Engineer: A lysine on one strand of this polymer-forming cytoskeletal protein, from a Pseudomonadota bacterium, sits between acidic side chains of an antibody Fv.

The target: MIDRPCVIGSDVTIRGTLGGDEDLEVQGRIEGSVAISRHLVVAPSGALEAELDVANITINGSVRGNTRASGLAIIGAGAQVLGDIEAPRVVIEDGARFKGRIEMDFDLPANVEG

The starting Fv: VH: EVQLVQSGPELKKPGASVKVSCKASGYTFTKYDLNWVRQAPGQGLEWMGWIEVGEDILTYADDFKGRFVFSLDTSVSTAYLQISSLKAEDTAVYYCERMPGHQNWGQGTLVTVSS VL: DIQVTQSPSSLSASVGDRVTITCITSTDDFSTLNWYQQKPGKVPKLLISGEYRLQPGVPSRFSGSGSGTDFTLTISSLQPEDVATYYCLQETLDVDTFGQGTKVEIK

Numbering runs sequentially along each chain. What holds the complex together?

Analyst: That lysine, target Lys99, forms salt bridges with light-chain Glu91 and Asp96. Light-chain Asp94 pairs with target Arg97, and light-chain Glu51 with target Arg64, while light-chain Phe30 and Leu93 rest around target Gln80 and Leu82. All structures and binding changes here are computational predictions, not observations.

Engineer: After light-chain Ser31Arg/Asp94Pro, does the Fv attach better?

Analyst: No, it is predicted to attach less well. Light-chain Arg31 keeps the backbone hydrogen bond to target Arg64 but puts a like charge beside it. Light-chain Pro94 trades the salt bridge with target Arg97 for a backbone bond to Lys99. The pose shifts, and although heavy-chain Glu52 picks up target Arg97, heavy-chain packing on target Gly100 and Arg101 disappears. The starting design remains the incumbent, the best so far.

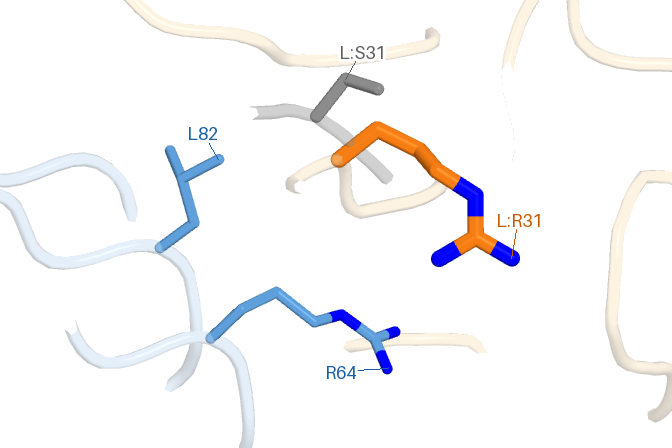
Light-chain Ser31Arg, with the old side chain gray, the new one orange, and target Arg64 and Leu82 blue. The close-ups each come from a single predicted structure, whose polar contacts are dashed; the text goes by what most predictions agree on, which may be fewer bonds.

Engineer: Suppose heavy-chain Gly54Ile/Pro100Ser goes in. What happens to binding?

Analyst: It is predicted to improve, making this mutant the incumbent. The proline lies against target Gly100 and Arg101, whereas the serine makes a backbone hydrogen bond to Arg101. Heavy-chain position 54 has no steady contact either way. In a shifted pose, some contacts lapse, but heavy-chain Glu97 pairs with target Arg101 and heavy-chain His102 bonds to target Glu103. Removing proline may free the loop to meet this strand, though neither mutation is tested alone.

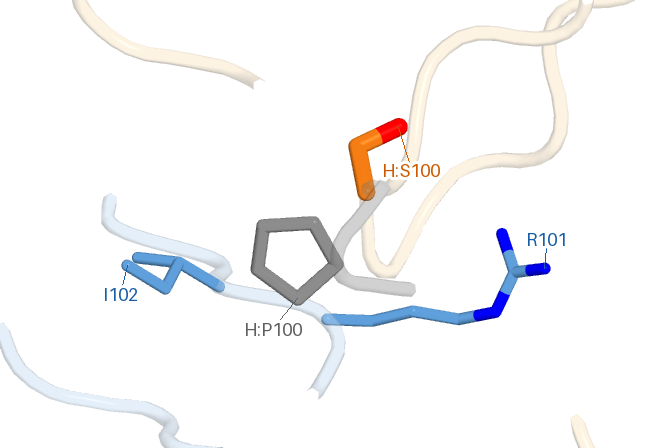
Heavy-chain Pro100Ser near target Arg101 and Ile102, with the old binder laid onto the new pose.

Engineer: Does binding survive light-chain Ser31Asp/Asp96Trp intact?

Analyst: No, predicted binding weakens sharply. Light-chain Asp31 retains the backbone bond to target Arg64, but the tryptophan gives up the salt bridge with target Lys99 and only grazes Arg101. Heavy-chain Met99 and light-chain Thr92 also lose that lysine, suggesting that the aspartate helps organize its surroundings.

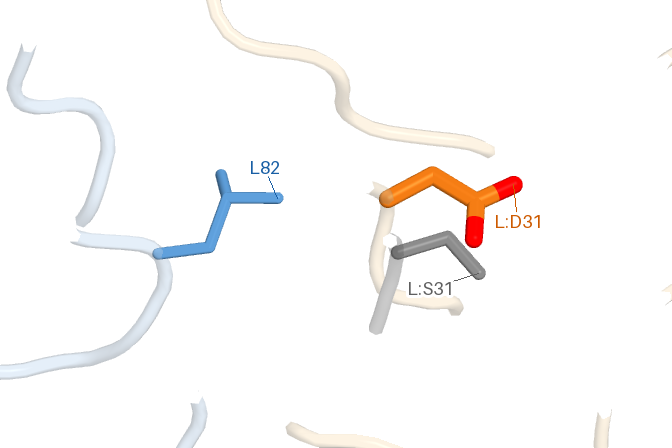
Light-chain Ser31Asp beside target Leu82.

Engineer: Does light-chain Thr92Ser/Asp94Asn make a better or a worse binder?

Analyst: A worse one, by prediction. The serine preserves the backbone bond to target Lys99, while the asparagine reduces the salt bridge with target Arg97 to a hydrogen bond. Asparagine is shaped much like aspartate, so lost charge is a plausible cause.

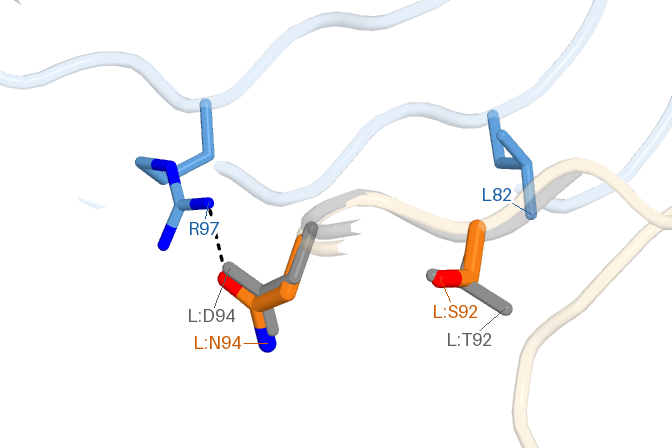
Light-chain Thr92Ser/Asp94Asn with target Leu82 and Arg97.

Engineer: With light-chain Phe30Tyr/Asp96Lys, does it attach better?

Analyst: No, it is expected to attach far less well, and its position on the target is too uncertain to read contacts from. In the incumbent, the phenylalanine covers target Ser62 to Arg64 and Gln80 to Leu82, where an added hydroxyl might fit poorly. The new lysine might also repel target Lys99, which the aspartate attracts.

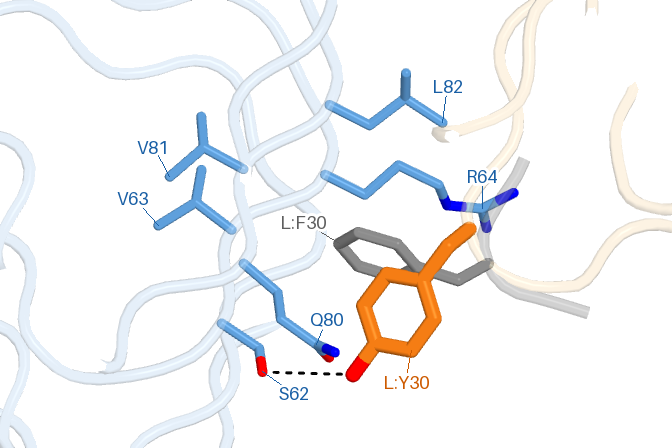
Light-chain Phe30Tyr with target Ser62, Val63, Arg64, Gln80, Val81 and Leu82.

Engineer: What would heavy-chain Glu97Trp/light-chain Ser31Glu do to binding?

Analyst: The prediction is a large weakening. The tryptophan forfeits the salt bridge with target Arg101 and finds no lasting partner, and light-chain Tyr36 and Leu46 lose that arginine too. Light-chain Glu31 keeps the backbone bond to target Arg64, so the disruption around target Arg101 seems the likelier cause.

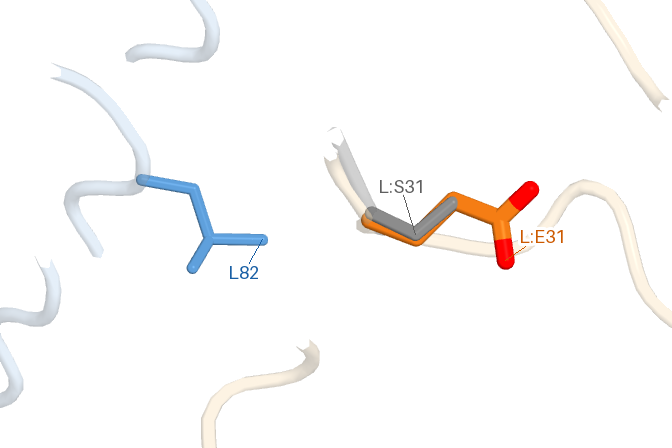
Light-chain Ser31Glu beside target Leu82.

Engineer: Does binding survive light-chain Thr32Ile/Tyr52Thr?

Analyst: Yes, it is modelled as about the same, so the incumbent stays. The isoleucine extends packing from target Leu82 to Arg64, while removing the tyrosine costs a hydrogen bond and packing with target Glu51. Gain and loss may cancel.

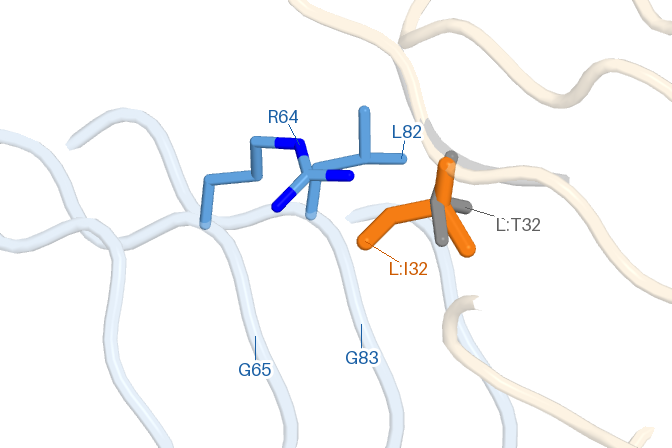
Light-chain Thr32Ile with target Arg64, Gly65, Leu82 and Gly83.

Engineer: Is the heavy-chain Gln103Glu/light-chain Val95Pro mutant better or worse?

Analyst: Neither, as predicted binding stays comparable. Heavy-chain position 103 has no settled contact before or after, and proline, like valine, only brushes target Lys99. New contacts elsewhere, including heavy-chain Ile54 against target Ile92, bring no clear benefit, and the pair is not kept.

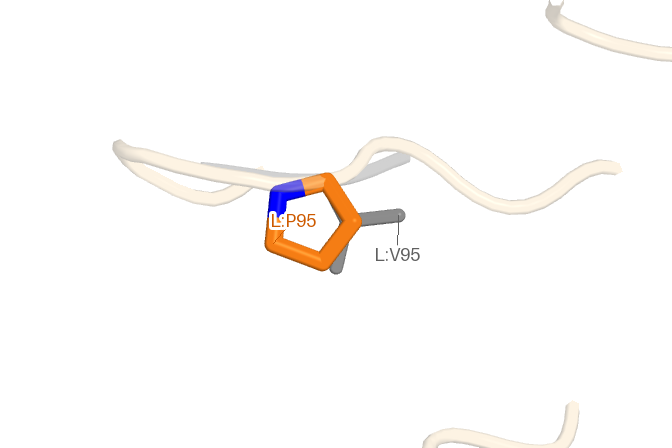
Light-chain Val95Pro, with no target residue close enough to be drawn.

Engineer: Does the Fv attach better after light-chain Glu51Leu/Leu93Val?

Analyst: No, far less well in the prediction. Leucine cannot replace the glutamate's salt bridge with target Arg64, and light-chain Arg53 also loses target Glu86. The valine still meets target Arg97 and Phe98 but exchanges Gln80 and Lys99 for Leu82. The lost charge pairs probably matter, though the shorter side chain may contribute.

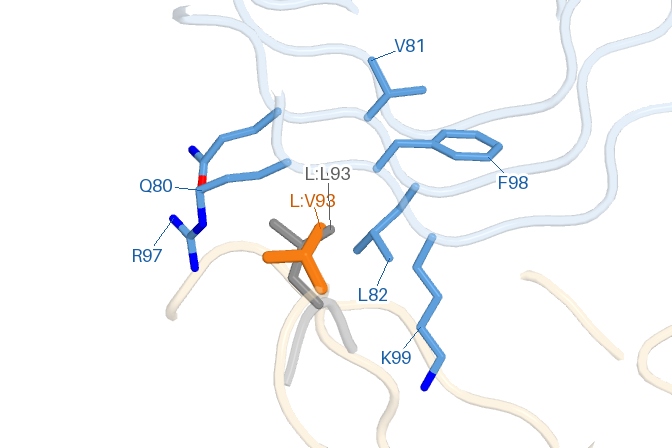
Light-chain Leu93Val with target Gln80 to Leu82 and Arg97 to Lys99.

Engineer: Suppose heavy-chain Tyr32Ile/Gln103Tyr is introduced. What happens?

Analyst: Binding is expected to weaken. The original tyrosine only skims target Ile102 and Met104, and neither new residue holds a contact, so these positions explain little directly. Elsewhere, heavy-chain His102 loses its packing on target Glu103, and light-chain Leu93 trades target Phe98 for Leu82.

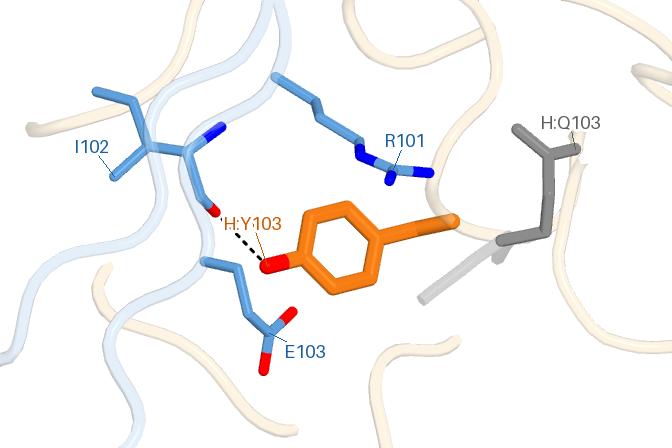
Heavy-chain Gln103Tyr with target Arg101, Ile102 and Glu103.

Engineer: Does binding come through heavy-chain Gly101Leu/light-chain Ser49Thr intact?

Analyst: Yes, and it is predicted to improve, giving a new incumbent. Where glycine hardly reaches the target, leucine lies against target Asp84, Glu86, Arg101 and Glu103. Even charged residues offer carbon stretches for packing. The threonine preserves serine's hydrogen bond to target Asp84. Filling that space plausibly helps, but the gain belongs to the pair.

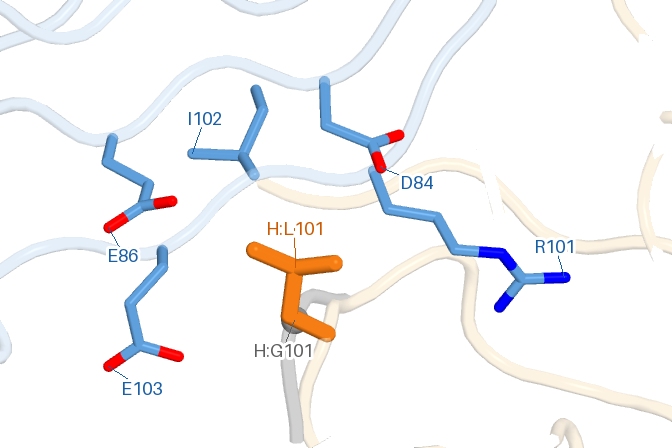
Heavy-chain Gly101Leu with target Asp84, Glu86, Arg101, Ile102 and Glu103.

Engineer: Does light-chain Thr32Asn/Thr92Gln make it better or worse?

Analyst: Neither, since computed binding is comparable, and the incumbent stands. The asparagine stays against target Leu82 and replaces packing on Arg64 with a hydrogen bond. The glutamine keeps the backbone bond to target Lys99, so both positions retain their partners.

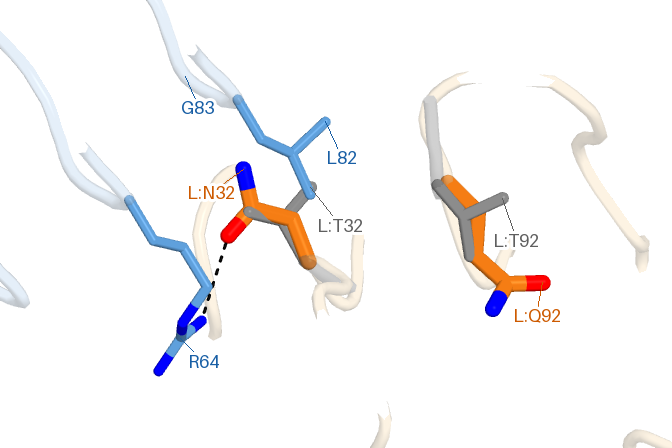
Light-chain Thr32Asn/Thr92Gln with target Arg64, Leu82 and Gly83.

Engineer: After light-chain Thr49Ile/Leu93Phe, does it attach better?

Analyst: No, it is predicted to attach far less well. The phenylalanine keeps leucine's partners and adds target Val81, Leu82 and Lys99, but isoleucine has no hydroxyl for target Asp84. Hydrogen bonds from heavy-chain His102 to target Glu103 and light-chain Tyr52 to target Glu51 also vanish. Broader packing apparently fails to compensate, or the ring itself disturbs the fit.

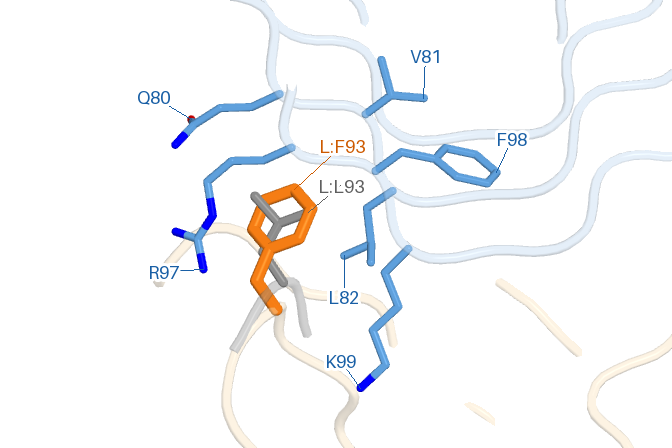
Light-chain Leu93Phe with target Gln80 to Leu82 and Arg97 to Lys99.

Engineer: What would happen with heavy-chain Tyr32Arg/light-chain Ser31Ala?

Analyst: Little change is predicted, and the incumbent stays. The arginine keeps tyrosine's packing on target Ile102, bonds to its backbone and pairs with target Glu113, all without evident gain. Alanine retains the bond to target Arg64, which uses the binder's backbone and needs no hydroxyl.

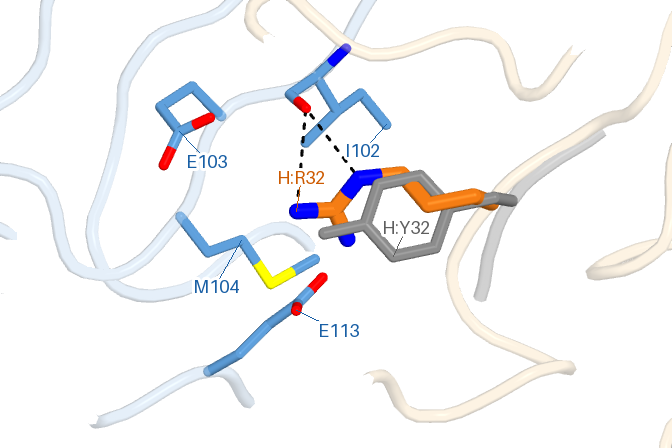
Heavy-chain Tyr32Arg with target Ile102, Glu103, Met104 and Glu113.

Engineer: Does binding survive heavy-chain Glu55Tyr/light-chain Arg53Asn?

Analyst: Yes, it is modelled as about unchanged, and the pair is not kept. The glutamate only grazes the target stretch from Ile92 to Ala96, whereas tyrosine bonds to the backbone of Ile92 and Asp94 there and leans on Glu93 and Asp94. The asparagine loses the salt bridge with target Glu51 and packing on Asn66, perhaps offsetting that.

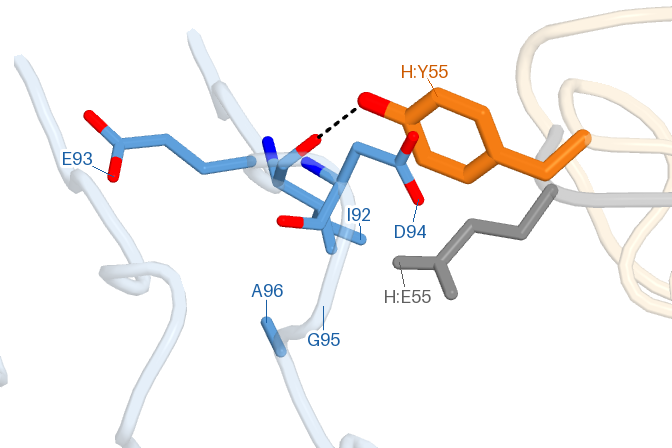
Heavy-chain Glu55Tyr beside target Ile92 to Ala96.

Engineer: Is heavy-chain Glu55Asp/light-chain Thr92Leu a better or a worse binder?

Analyst: A worse one, as computed. The aspartate turns a glancing contact into a close approach to target Asp94, where like charges may repel. The leucine keeps the backbone bond to target Lys99, but heavy-chain Met99 and Leu101 lose packing on target Gly100 and Arg101, respectively.

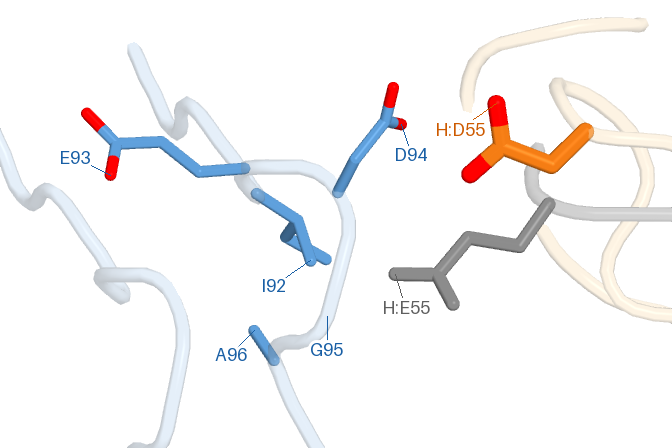
Heavy-chain Glu55Asp beside target Ile92 to Ala96.

Engineer: With heavy-chain Glu55Arg/light-chain Thr32Trp, does it attach better?

Analyst: Yes, it is predicted to attach better and becomes the incumbent. The arginine replaces a loosely engaged acid near an acidic target loop, resting on Ile92 there and bonding to the backbone of Ala96. The tryptophan keeps target Arg64 and Leu82 and spreads over Gly65 and Gly83, whose lack of side chains probably leaves room for a flat ring. Heavy-chain Tyr32 gains a hydrogen bond to target Glu103 as heavy-chain His102 loses one. Either mutation, or both, could drive the gain.

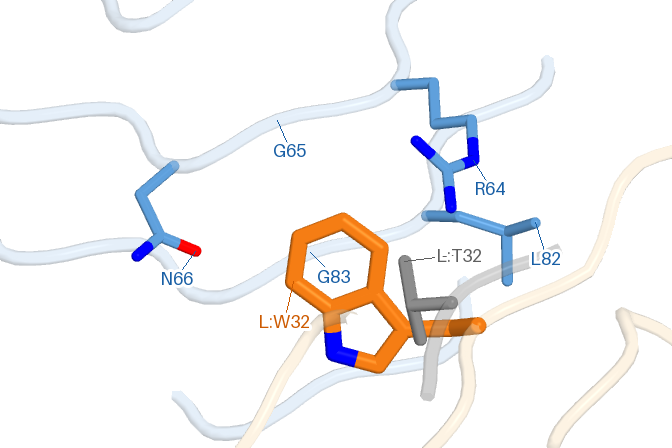
Light-chain Thr32Trp with target Arg64, Gly65, Asn66, Leu82 and Gly83.

Engineer: Which design is best overall?

Analyst: This incumbent, with a confidently modelled interface and far better predicted binding than the start. It carries heavy-chain Gly54Ile/Glu55Arg/Pro100Ser/Gly101Leu and light-chain Thr32Trp/Ser49Thr.

Its sequence: VH: EVQLVQSGPELKKPGASVKVSCKASGYTFTKYDLNWVRQAPGQGLEWMGWIEVIRDILTYADDFKGRFVFSLDTSVSTAYLQISSLKAEDTAVYYCERMSLHQNWGQGTLVTVSS VL: DIQVTQSPSSLSASVGDRVTITCITSTDDFSWLNWYQQKPGKVPKLLITGEYRLQPGVPSRFSGSGSGTDFTLTISSLQPEDVATYYCLQETLDVDTFGQGTKVEIK

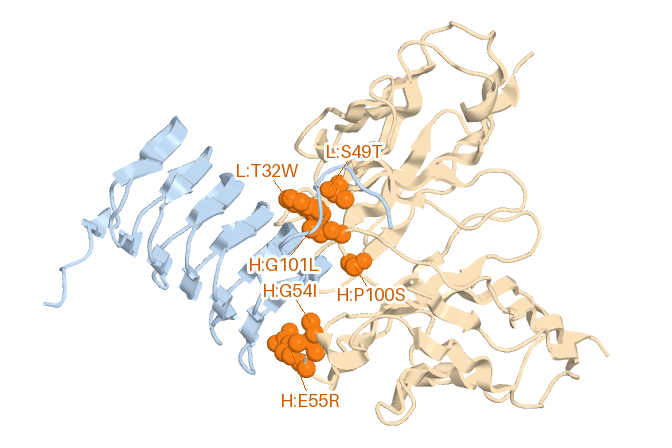
The final complex, with the target pale blue, the binder pale orange and side chains that differ from the start as orange spheres.

Engineer: What does this target want from a binder?

Analyst: The predictions favor acids facing its basic strand residues: light-chain Glu51 for target Arg64, light-chain Asp94 for target Arg97, light-chain Asp96 for target Lys99, and heavy-chain Glu97 for target Arg101. Every mutant lacking one of these fares worse.

Around target Leu82, they favor aromatic light-chain Phe30 and Trp32 with medium-sized Leu93. Heavy-chain Ser100 and Leu101 supply backbone bonds and aliphatic packing along target Arg101 to Glu103, and heavy-chain Arg55 suits the acidic loop.

Since the mutations come in pairs, the warnings are inferences. Avoid charge at light-chain position 31, losing the hydroxyl at light-chain 49, resizing light-chain Leu93, or aspartate at heavy-chain 55. Above all, the predictions favor adding packing while keeping those acid partners in place.